User: What surface of the target, a DUF465 domain-containing protein, does this antibody Fv cover?

Target sequence: MDTTSPSDIALKLAELRQQHRALDERIAQLAANAGDELEAKRLKRRKLQLKDCIARLESLLIPDEPA

Starting Fv: VH: EVQLVESGGGLVQPGGSLRLSCAASGFSLWFSVMNWVRQAPGKGLEWVGEIKWDPVGTTTHYAESVKGRFTISRDDSKNSLYLQMNSLKTEDTAVYYCARLGGWDVLVNGKLTDEAPWGQGTTVTVSS VL: DIVMTQTPLSLSVTPGQPASISCKSSQSLLDSNGETLLNWVLQKPGQSPQRLIYEAVFRASGVPDRFSGSGSGTDFTLKISRVEAEDVGVYYCMQIYSNGTFGQGTKLEIK

Predicted structure:
């Protein structure tokens, strides 16, 4: 369990989301320029790992809902 | 423009304590797997330990030779890594490096980089 | 602990000739994400170490293309297609699969 405050989690999420966007851009650039297939595959793996991290951090920010 | 700078080395007697610092610039430490590596005079590189973050929290791992005596910590607000060394022995004499050896790619000015910097090293001498 | 074994422990190479360094691990370095957790590191005389190769096969930024890494599982190779004077130093393989471990190092010299 991450014991970081909600504001610290939000800052970390912002950084992870920025990284996710940067990965998308780089993967698209490699595809457009007939880039290194191994590098594109590596970055796609990183993107999936990052998406999982973002989802888990988002779950830490979900407030309790009244029933 | 990513950089790591170690400090805090010096001469200390056996049984003493010392705290090393590693200041990072150009990237955020918290998301990186950060390592301490040492090199005794005339010897090869020896991994000391790591600190990493994932959604379950911050974890640390240590080489058997230092477990129970050394503690790695990170201060996200200062973007700094620390190595607390207690119960020092003469065989702990070495140049100590902090390094990014693995982990996720980092952002520098909004662009991905695969930078894996090592610091310049700080020397610890444990002797009577 | 994962044991990393390098061969040879020293090399003397004529400038312009190729060099090859072998690294063997005591267990597979392939993780569940399909990543091979093996780095190659160079320490030039009087300098801090620098990363050459990550994930066994990827050159780090700024590393000349005469350096290449290959291998998977437990057997890995670093090749230098044409050795230059600036390549002098000690080359280490390093696993980051579990608790980090360096090989013994391979000292490369120019003859």
């Amino acid at each position: 369990m991450d014991t970081t405050s909600p504001s610290d989690i939000a800052l970390k999420l912002a950084e992870l989301r920025q990284q996710h966007r940067a990965l998308d851009e780089r993967i698209a650039q490699l595809a457009a320029n007939a880039g290194d297939e191994l590098e594109a595959k590596r970055l796609k793996r990183r993107k999936l790992q990052l998406k999982d991290c973002i989802a888990r951090l988002e779950s830490l920010l979900i407030p309790d809902e009244p029933a | 423009e990513v950089q790591l700078v170690e400090s805090g080395g010096g001469l200390v007697q056996p049984g003493g304590s010392l705290r090393l610092s590693c200041a990072a610039s150009g990237f955020s430490l918290w998301f990186s797997v950060m390592n301490w590596v040492r090199q005794a005079p005339g010897k090869g590189l020896e991994w000391v330990g790591e600190i990493k973050w994932d959604p379950v929290g911050t974890t640390t791992h240590y080489a058997e030779s230092v477990k129970g005596r050394f503690t790695i910590s990170r201060d996200d607000s200062k973007n700094s890594l620390y190595l607390q060394m207690n119960s020092l022995k003469t065989e702990d004499t070495a140049v100590y490096y902090c390094a990014r050896l693995g982990g996720w790619d980092v952002l520098v000015n909004g662009k991905l980089t695969d930078e894996a910097p090592w610091g310049q090293g700080t020397t610890v001498t444990v002797s009577s | 602990d994962i044991v990393m074994t390098q061969t040879p422990l020293s090399l003397s190479v004529t400038p312009g000739q190729p060099a090859s360094i072998s690294c063997k691990s005591s267990q597979s370095l392939l993780d569940s994400n399909g990543e091979t957790l093996l780095n190659w590191v160079l320490q030039k005389p009087g300098q801090s170490p620098q990363r050459l190769i990550y994930e066994a096969v990827f050159r780090a930024s700024g590393v000349p293309d005469r350096f290449s890494g290959s291998g998977s599982g437990t057997d890995f190779t670093l090749k230098i297609s044409r050795v230059e004077a600036e390549d002098v130093g000690v080359y280490y393989c390093m696993q980051i699969y579990s608790n980090g471990t360096f090989g013994q190092g391979t000292k490369l010299e120019i003859k």

Model: It covers two helical stretches, from K12 to R26 and from L38 to L60, where leucines lie among charged and polar residues, many of them arginines. All structures and binding outcomes here are computed predictions, with no experimental measurement behind them.

Binder residues carry HC for the heavy chain or LC for the light chain, and residues without a prefix belong to the target. Numbering runs sequentially along each chain rather than following an antibody scheme. Each variant is compared with the parent, the best design up to that point.

User: What does HC W53Q do in CDR-H2?

Model: This variant is expected to be a weaker binder, so the parent stays. The tryptophan rests against L57, whereas glutamine finds no lasting partner. HC W30 picks up L57 instead, but both it and HC S28 lose their hydrogen bonds to E15. A large hydrophobic ring probably suits this leucine and helps keep the neighbouring loop in place.

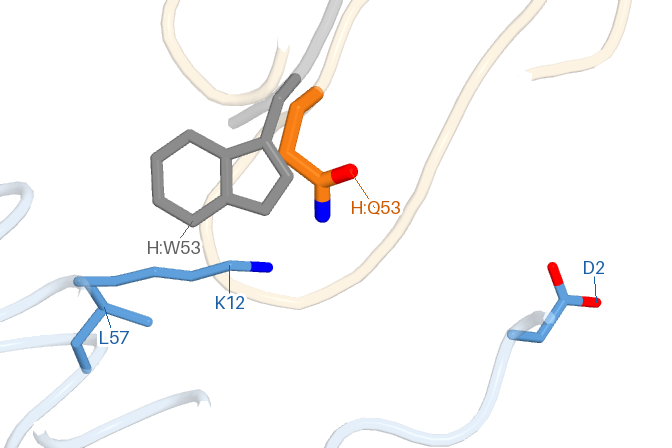
HC W53Q is shown with the old side chain in gray, the new one in orange, and target D2, K12 and L57 in blue. In every panel, a dashed line is a polar contact in that particular model; the text counts only contacts that most of the models share.

User: And HC W53L, at the same position?

Model: It too is expected to be a weaker binder. The variant has no reliably predicted placement on the target, so the leucine's contacts are unknown. Taken with the glutamine result, this suggests that hydrophobicity alone is insufficient near L57, and that tryptophan's size or flat shape matters.

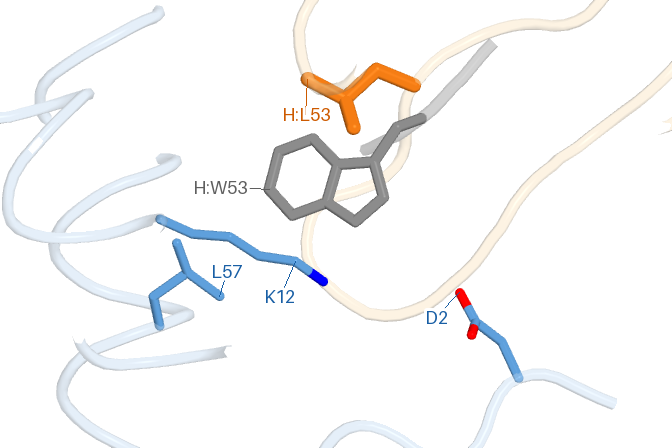
HC W53L is shown with target D2, K12 and L57.

User: How about HC G103Y together with HC L107N, in CDR-H3?

Model: A weaker binder is expected, and neither mutation is kept. In the parent, HC G103 just grazes R46, while HC L107 lies against Q18 and Q19. How the variant sits is uncertain. Tyrosine might crowd a tight space, or asparagine might cover the glutamines less well than leucine, but the two effects cannot be separated.

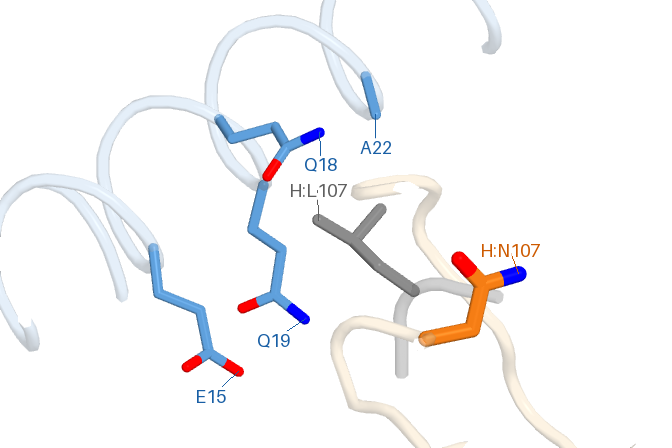
HC L107N is shown with target E15, Q18, Q19 and A22, with the variant laid onto the parent's pose.

User: What happens with HC D105F and HC L112V, also in CDR-H3?

Model: The pair is expected to bind about as well as the parent, which is retained. HC D105 forms a salt bridge with R42. Phenylalanine trades this for nonpolar contact with L23, R42, L43 and R46, plus a backbone hydrogen bond to Q19. HC V112 touches A22 and L23, as the leucine does. Elsewhere, HC D114 takes up a salt bridge with R42, and HC W104 loses contact with R46. The gains and losses may simply cancel.

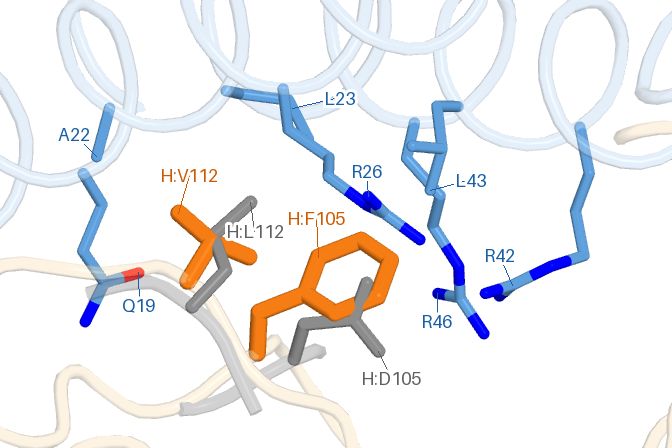
HC D105F and HC L112V are shown with target Q19, A22, L23, R26, R42, L43 and R46.

User: What about HC D105V alone?

Model: Predicted binding is essentially unchanged, and the aspartate stays. Valine gives up the R42 salt bridge and leans on L23. HC F31 gains contact with C53 and LC E35 with R45, while HC W104 comes away from L50. The salt bridge appears to be replaceable.

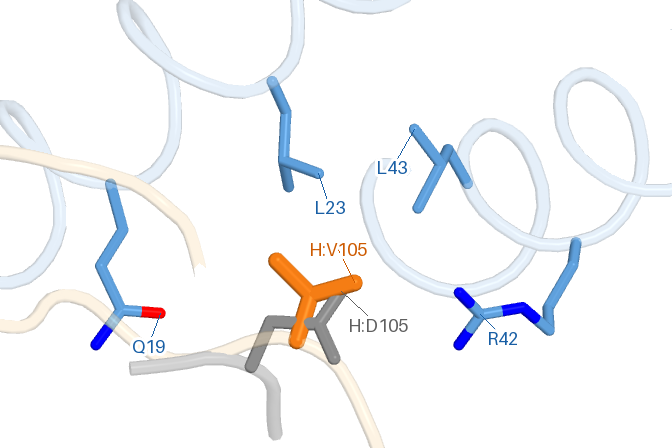
HC D105V is shown with target Q19, L23, R42 and L43.

User: In CDR-L1, how does LC E35I fare?

Model: It is expected to be a comparable binder and is not carried forward. The glutamate forms salt bridges with R45 and R46 and a hydrogen bond with Q49, whereas isoleucine only rests against R45. Charged groups pay a price for shedding water, which may be why these polar contacts offer little net advantage over a nonpolar one.

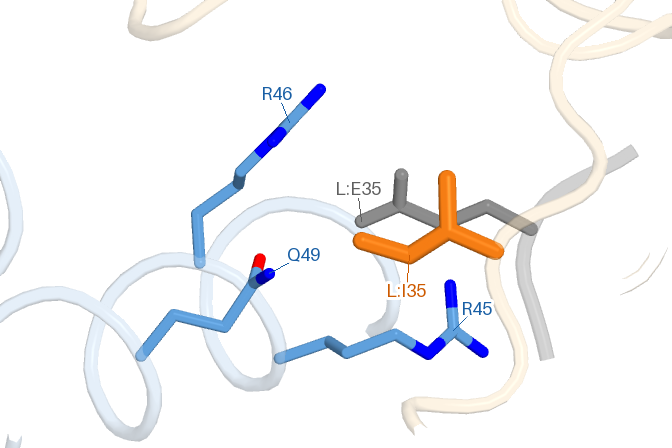
LC E35I is shown with target R45, R46 and Q49.

User: What if HC W30D in CDR-H1 is combined with HC G103E?

Model: That combination is expected to be a weaker binder, so both mutations are dropped. HC W30 lies across K12, E15 and L16 and hydrogen-bonds to E15, while HC G103 only brushes R46. The variant yields no dependable arrangement to inspect. Aspartate removes a broad ring and could repel E15, and glutamate could be too large for the glycine's space. Either or both may be responsible.

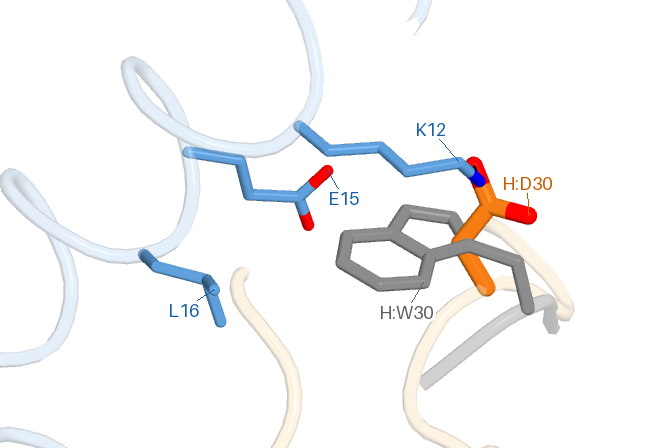
HC W30D is shown with target K12, E15 and L16.

User: What does LC E55Y do in CDR-L2?

Model: The variant is expected to be neither stronger nor weaker, leaving the parent in place. Tyrosine keeps the glutamate's contact with R42 but loses its salt bridges to R45 and R46. LC E35 settles against R42 and R45, perhaps compensating, while R42 loses its hydrogen bond with LC Y54 and its contact with LC F58.

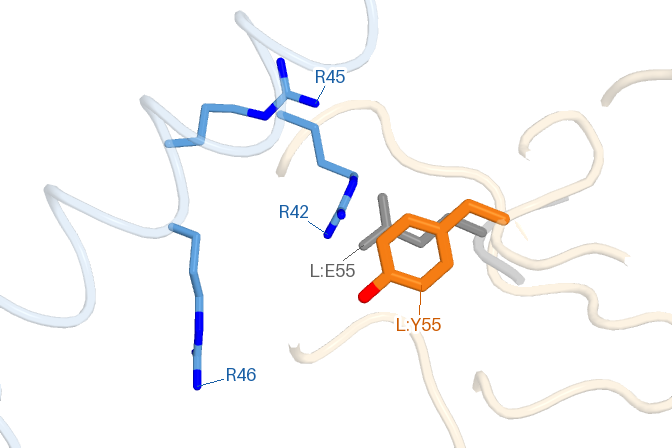
LC E55Y is shown with target R42, R45 and R46.

User: Back in CDR-H3, what about HC D105S?

Model: A binder of similar strength is expected, so the parent stands. Serine cannot form the aspartate's salt bridge with R42 and only skims Q19 and R46. HC D114 pairs with R42 instead. That replacement is not seen with valine, which fares similarly, so the simpler inference is that this position tolerates varied side chains.

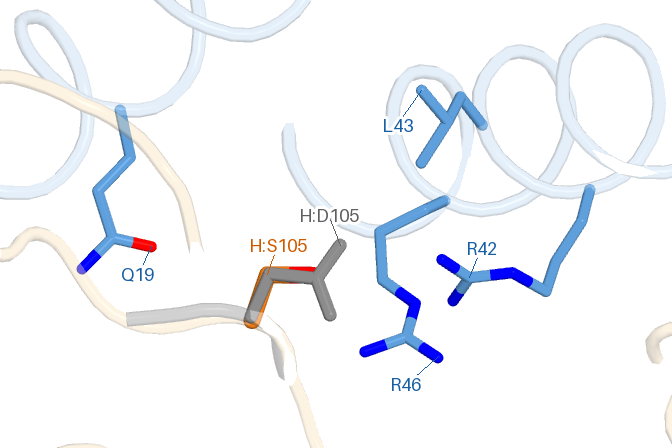
HC D105S is shown with target Q19, R42, L43 and R46.

User: How does HC G103S fare alongside the framework mutation LC Y54Q?

Model: This variant is expected to be a stronger binder, and it becomes the parent with both mutations. Where glycine hardly reaches R46, serine forms a hydrogen bond with it. Meanwhile, LC Q54 holds no steady contact, giving up the tyrosine's hydrogen bond and close fit with R42. A small hydroxyl group plausibly suits the space beside R46, though this variant alone cannot assign the gain to either mutation.

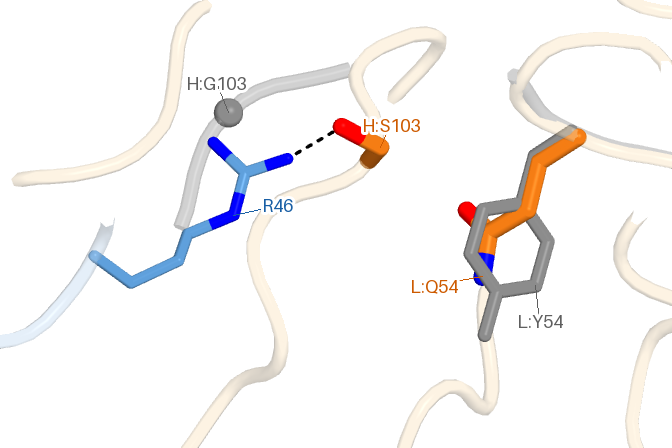
HC G103S and LC Y54Q are shown with target R46, with the earlier binder laid onto the variant's pose.

User: What does HC V56E do in CDR-H2?

Model: A stronger binder is expected, and the mutation joins the parent. Valine has no persistent contact with the target, but glutamate forms a salt bridge with R56. Its greater reach and negative charge probably let it engage an arginine that valine cannot use. HC W53 also gains contact with L16, and LC E35 with R45.

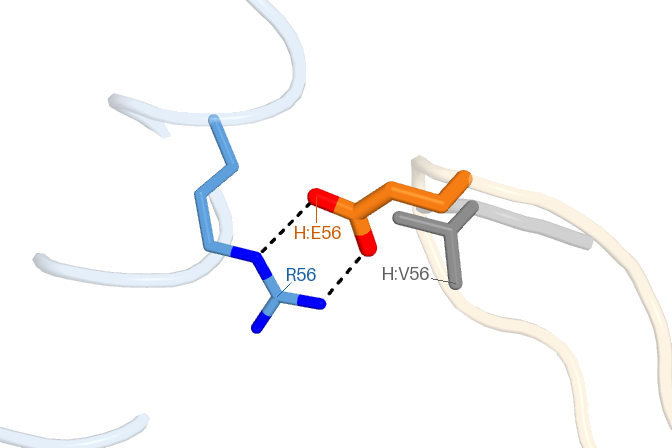
HC V56E is shown with target R56.

User: And LC Q54Y, which puts the tyrosine back?

Model: The result is expected to be a stronger binder and becomes the parent. Glutamine only grazes R42, whereas the tyrosine lies against it, and LC E35 gains a salt bridge with R45. Aromatic rings often sit well against arginine, which may explain the gain even without the original hydrogen bond. This also suggests that HC G103S drives the earlier paired improvement, although that mutation is never tried alone.

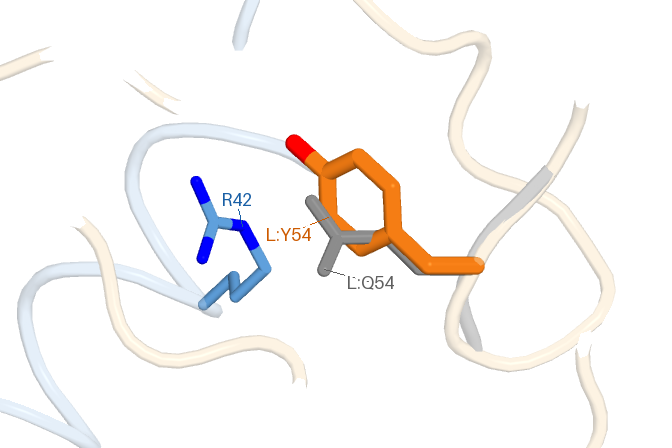
LC Q54Y is shown with target R42.

User: What about HC V106T in CDR-H3?

Model: It is expected to be a weaker binder, so valine stays. Neither side chain makes a lasting contact with the target, and the contacts do not explain the result.

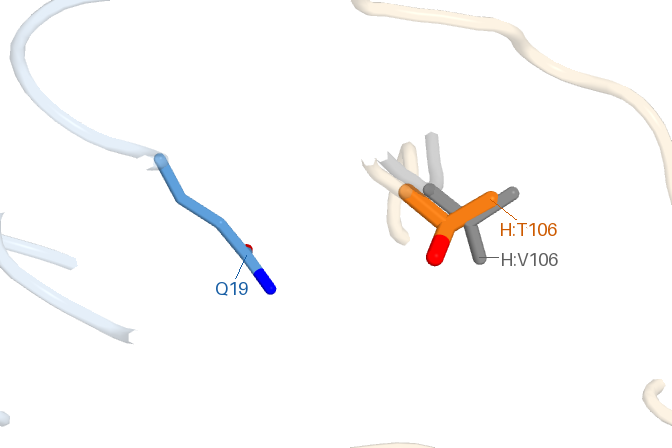
HC V106T is shown with target Q19.

User: How does LC E35Y fare?

Model: This one is expected to be a far weaker binder and is set aside. Tyrosine lies against R45 and R46 and hydrogen-bonds to Q49 and the backbone of R46, while LC F58 gains contact with E39. The glutamate's salt bridges to R45 and R46 are gone, however. Lost charge is an incomplete explanation, because isoleucine is tolerated here in the starting design. The ring's bulk or the changed parent may matter, but the contacts do not settle which.

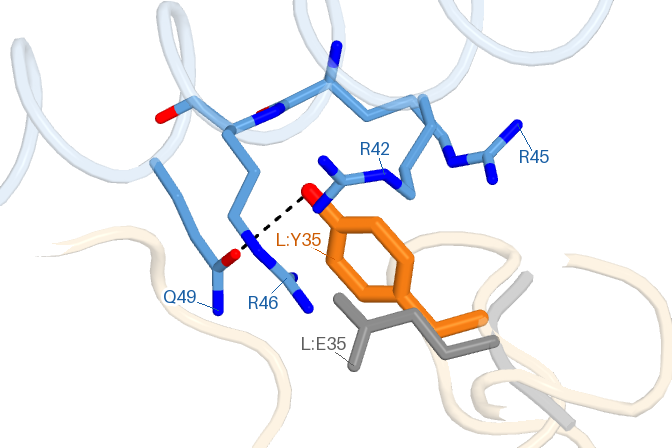
LC E35Y is shown with target R42, R45, R46 and Q49.

User: What does HC S28R do in CDR-H1?

Model: Binding is expected to stay about the same, and serine is retained. Its hydrogen bond to E15 becomes a salt bridge with the same residue. The cost of immobilising a long, flexible arginine may offset the added attraction.

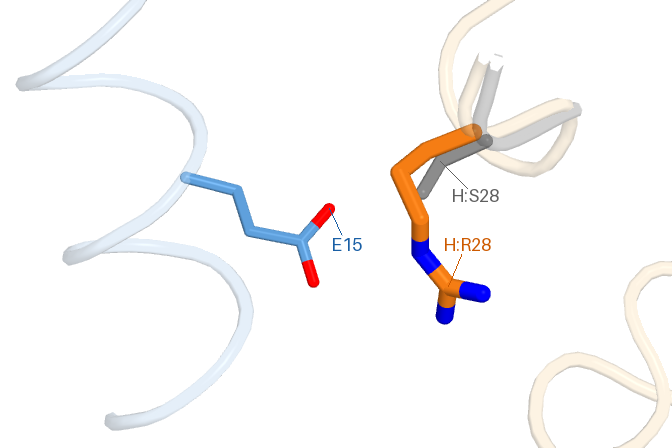
HC S28R is shown with target E15.

User: Which design ranks highest overall?

Model: It is the one carrying HC V56E and HC G103S, with LC Y54 as in the starting sequence. It is expected to be a far stronger binder than the starting Fv, and its interface is predicted with confidence.

Final Fv: VH: EVQLVESGGGLVQPGGSLRLSCAASGFSLWFSVMNWVRQAPGKGLEWVGEIKWDPEGTTTHYAESVKGRFTISRDDSKNSLYLQMNSLKTEDTAVYYCARLGSWDVLVNGKLTDEAPWGQGTTVTVSS VL: DIVMTQTPLSLSVTPGQPASISCKSSQSLLDSNGETLLNWVLQKPGQSPQRLIYEAVFRASGVPDRFSGSGSGTDFTLKISRVEAEDVGVYYCMQIYSNGTFGQGTKLEIK

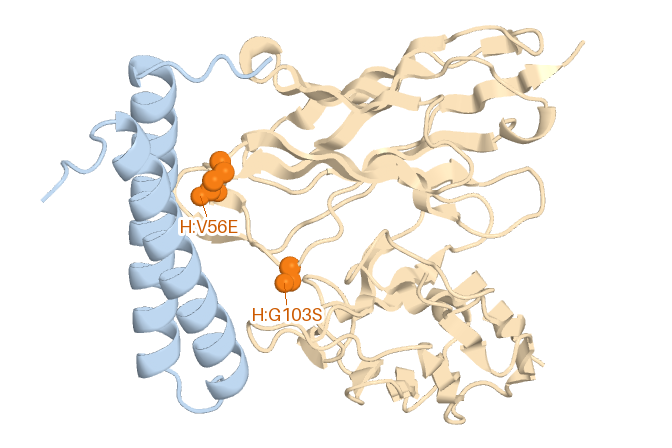
The whole final complex is shown with the target in pale blue, the binder in pale orange, and the side chains that differ from the start as orange spheres.

User: So what does this target want from a binder?

Model: The predictions favor aromatic side chains over its leucine-rich surface, most clearly HC W53 against L16 and L57. HC W30 and HC F31 also cover L16, HC W104 covers L50, and HC L107 and HC L112 lie along the stretch from Q18 to L23, though their individual contributions are not isolated.

Around the arginines, the predictions favor an acid at HC 56 for R56, tyrosine at LC 54 for R42, and probably a small hydrogen-bonding residue at HC 103 for R46. LC E35 and LC E55 pair with R45 and R46, yet not every salt bridge adds predicted strength: HC 28, HC 105 and LC 55 all tolerate a change in charge.

They disfavor glutamine or leucine at HC 53, threonine at HC 106, and especially tyrosine at LC 35. Larger residues at HC 103, aspartate at HC 30 and asparagine at HC 107 also warrant caution, although that evidence comes only from paired mutations.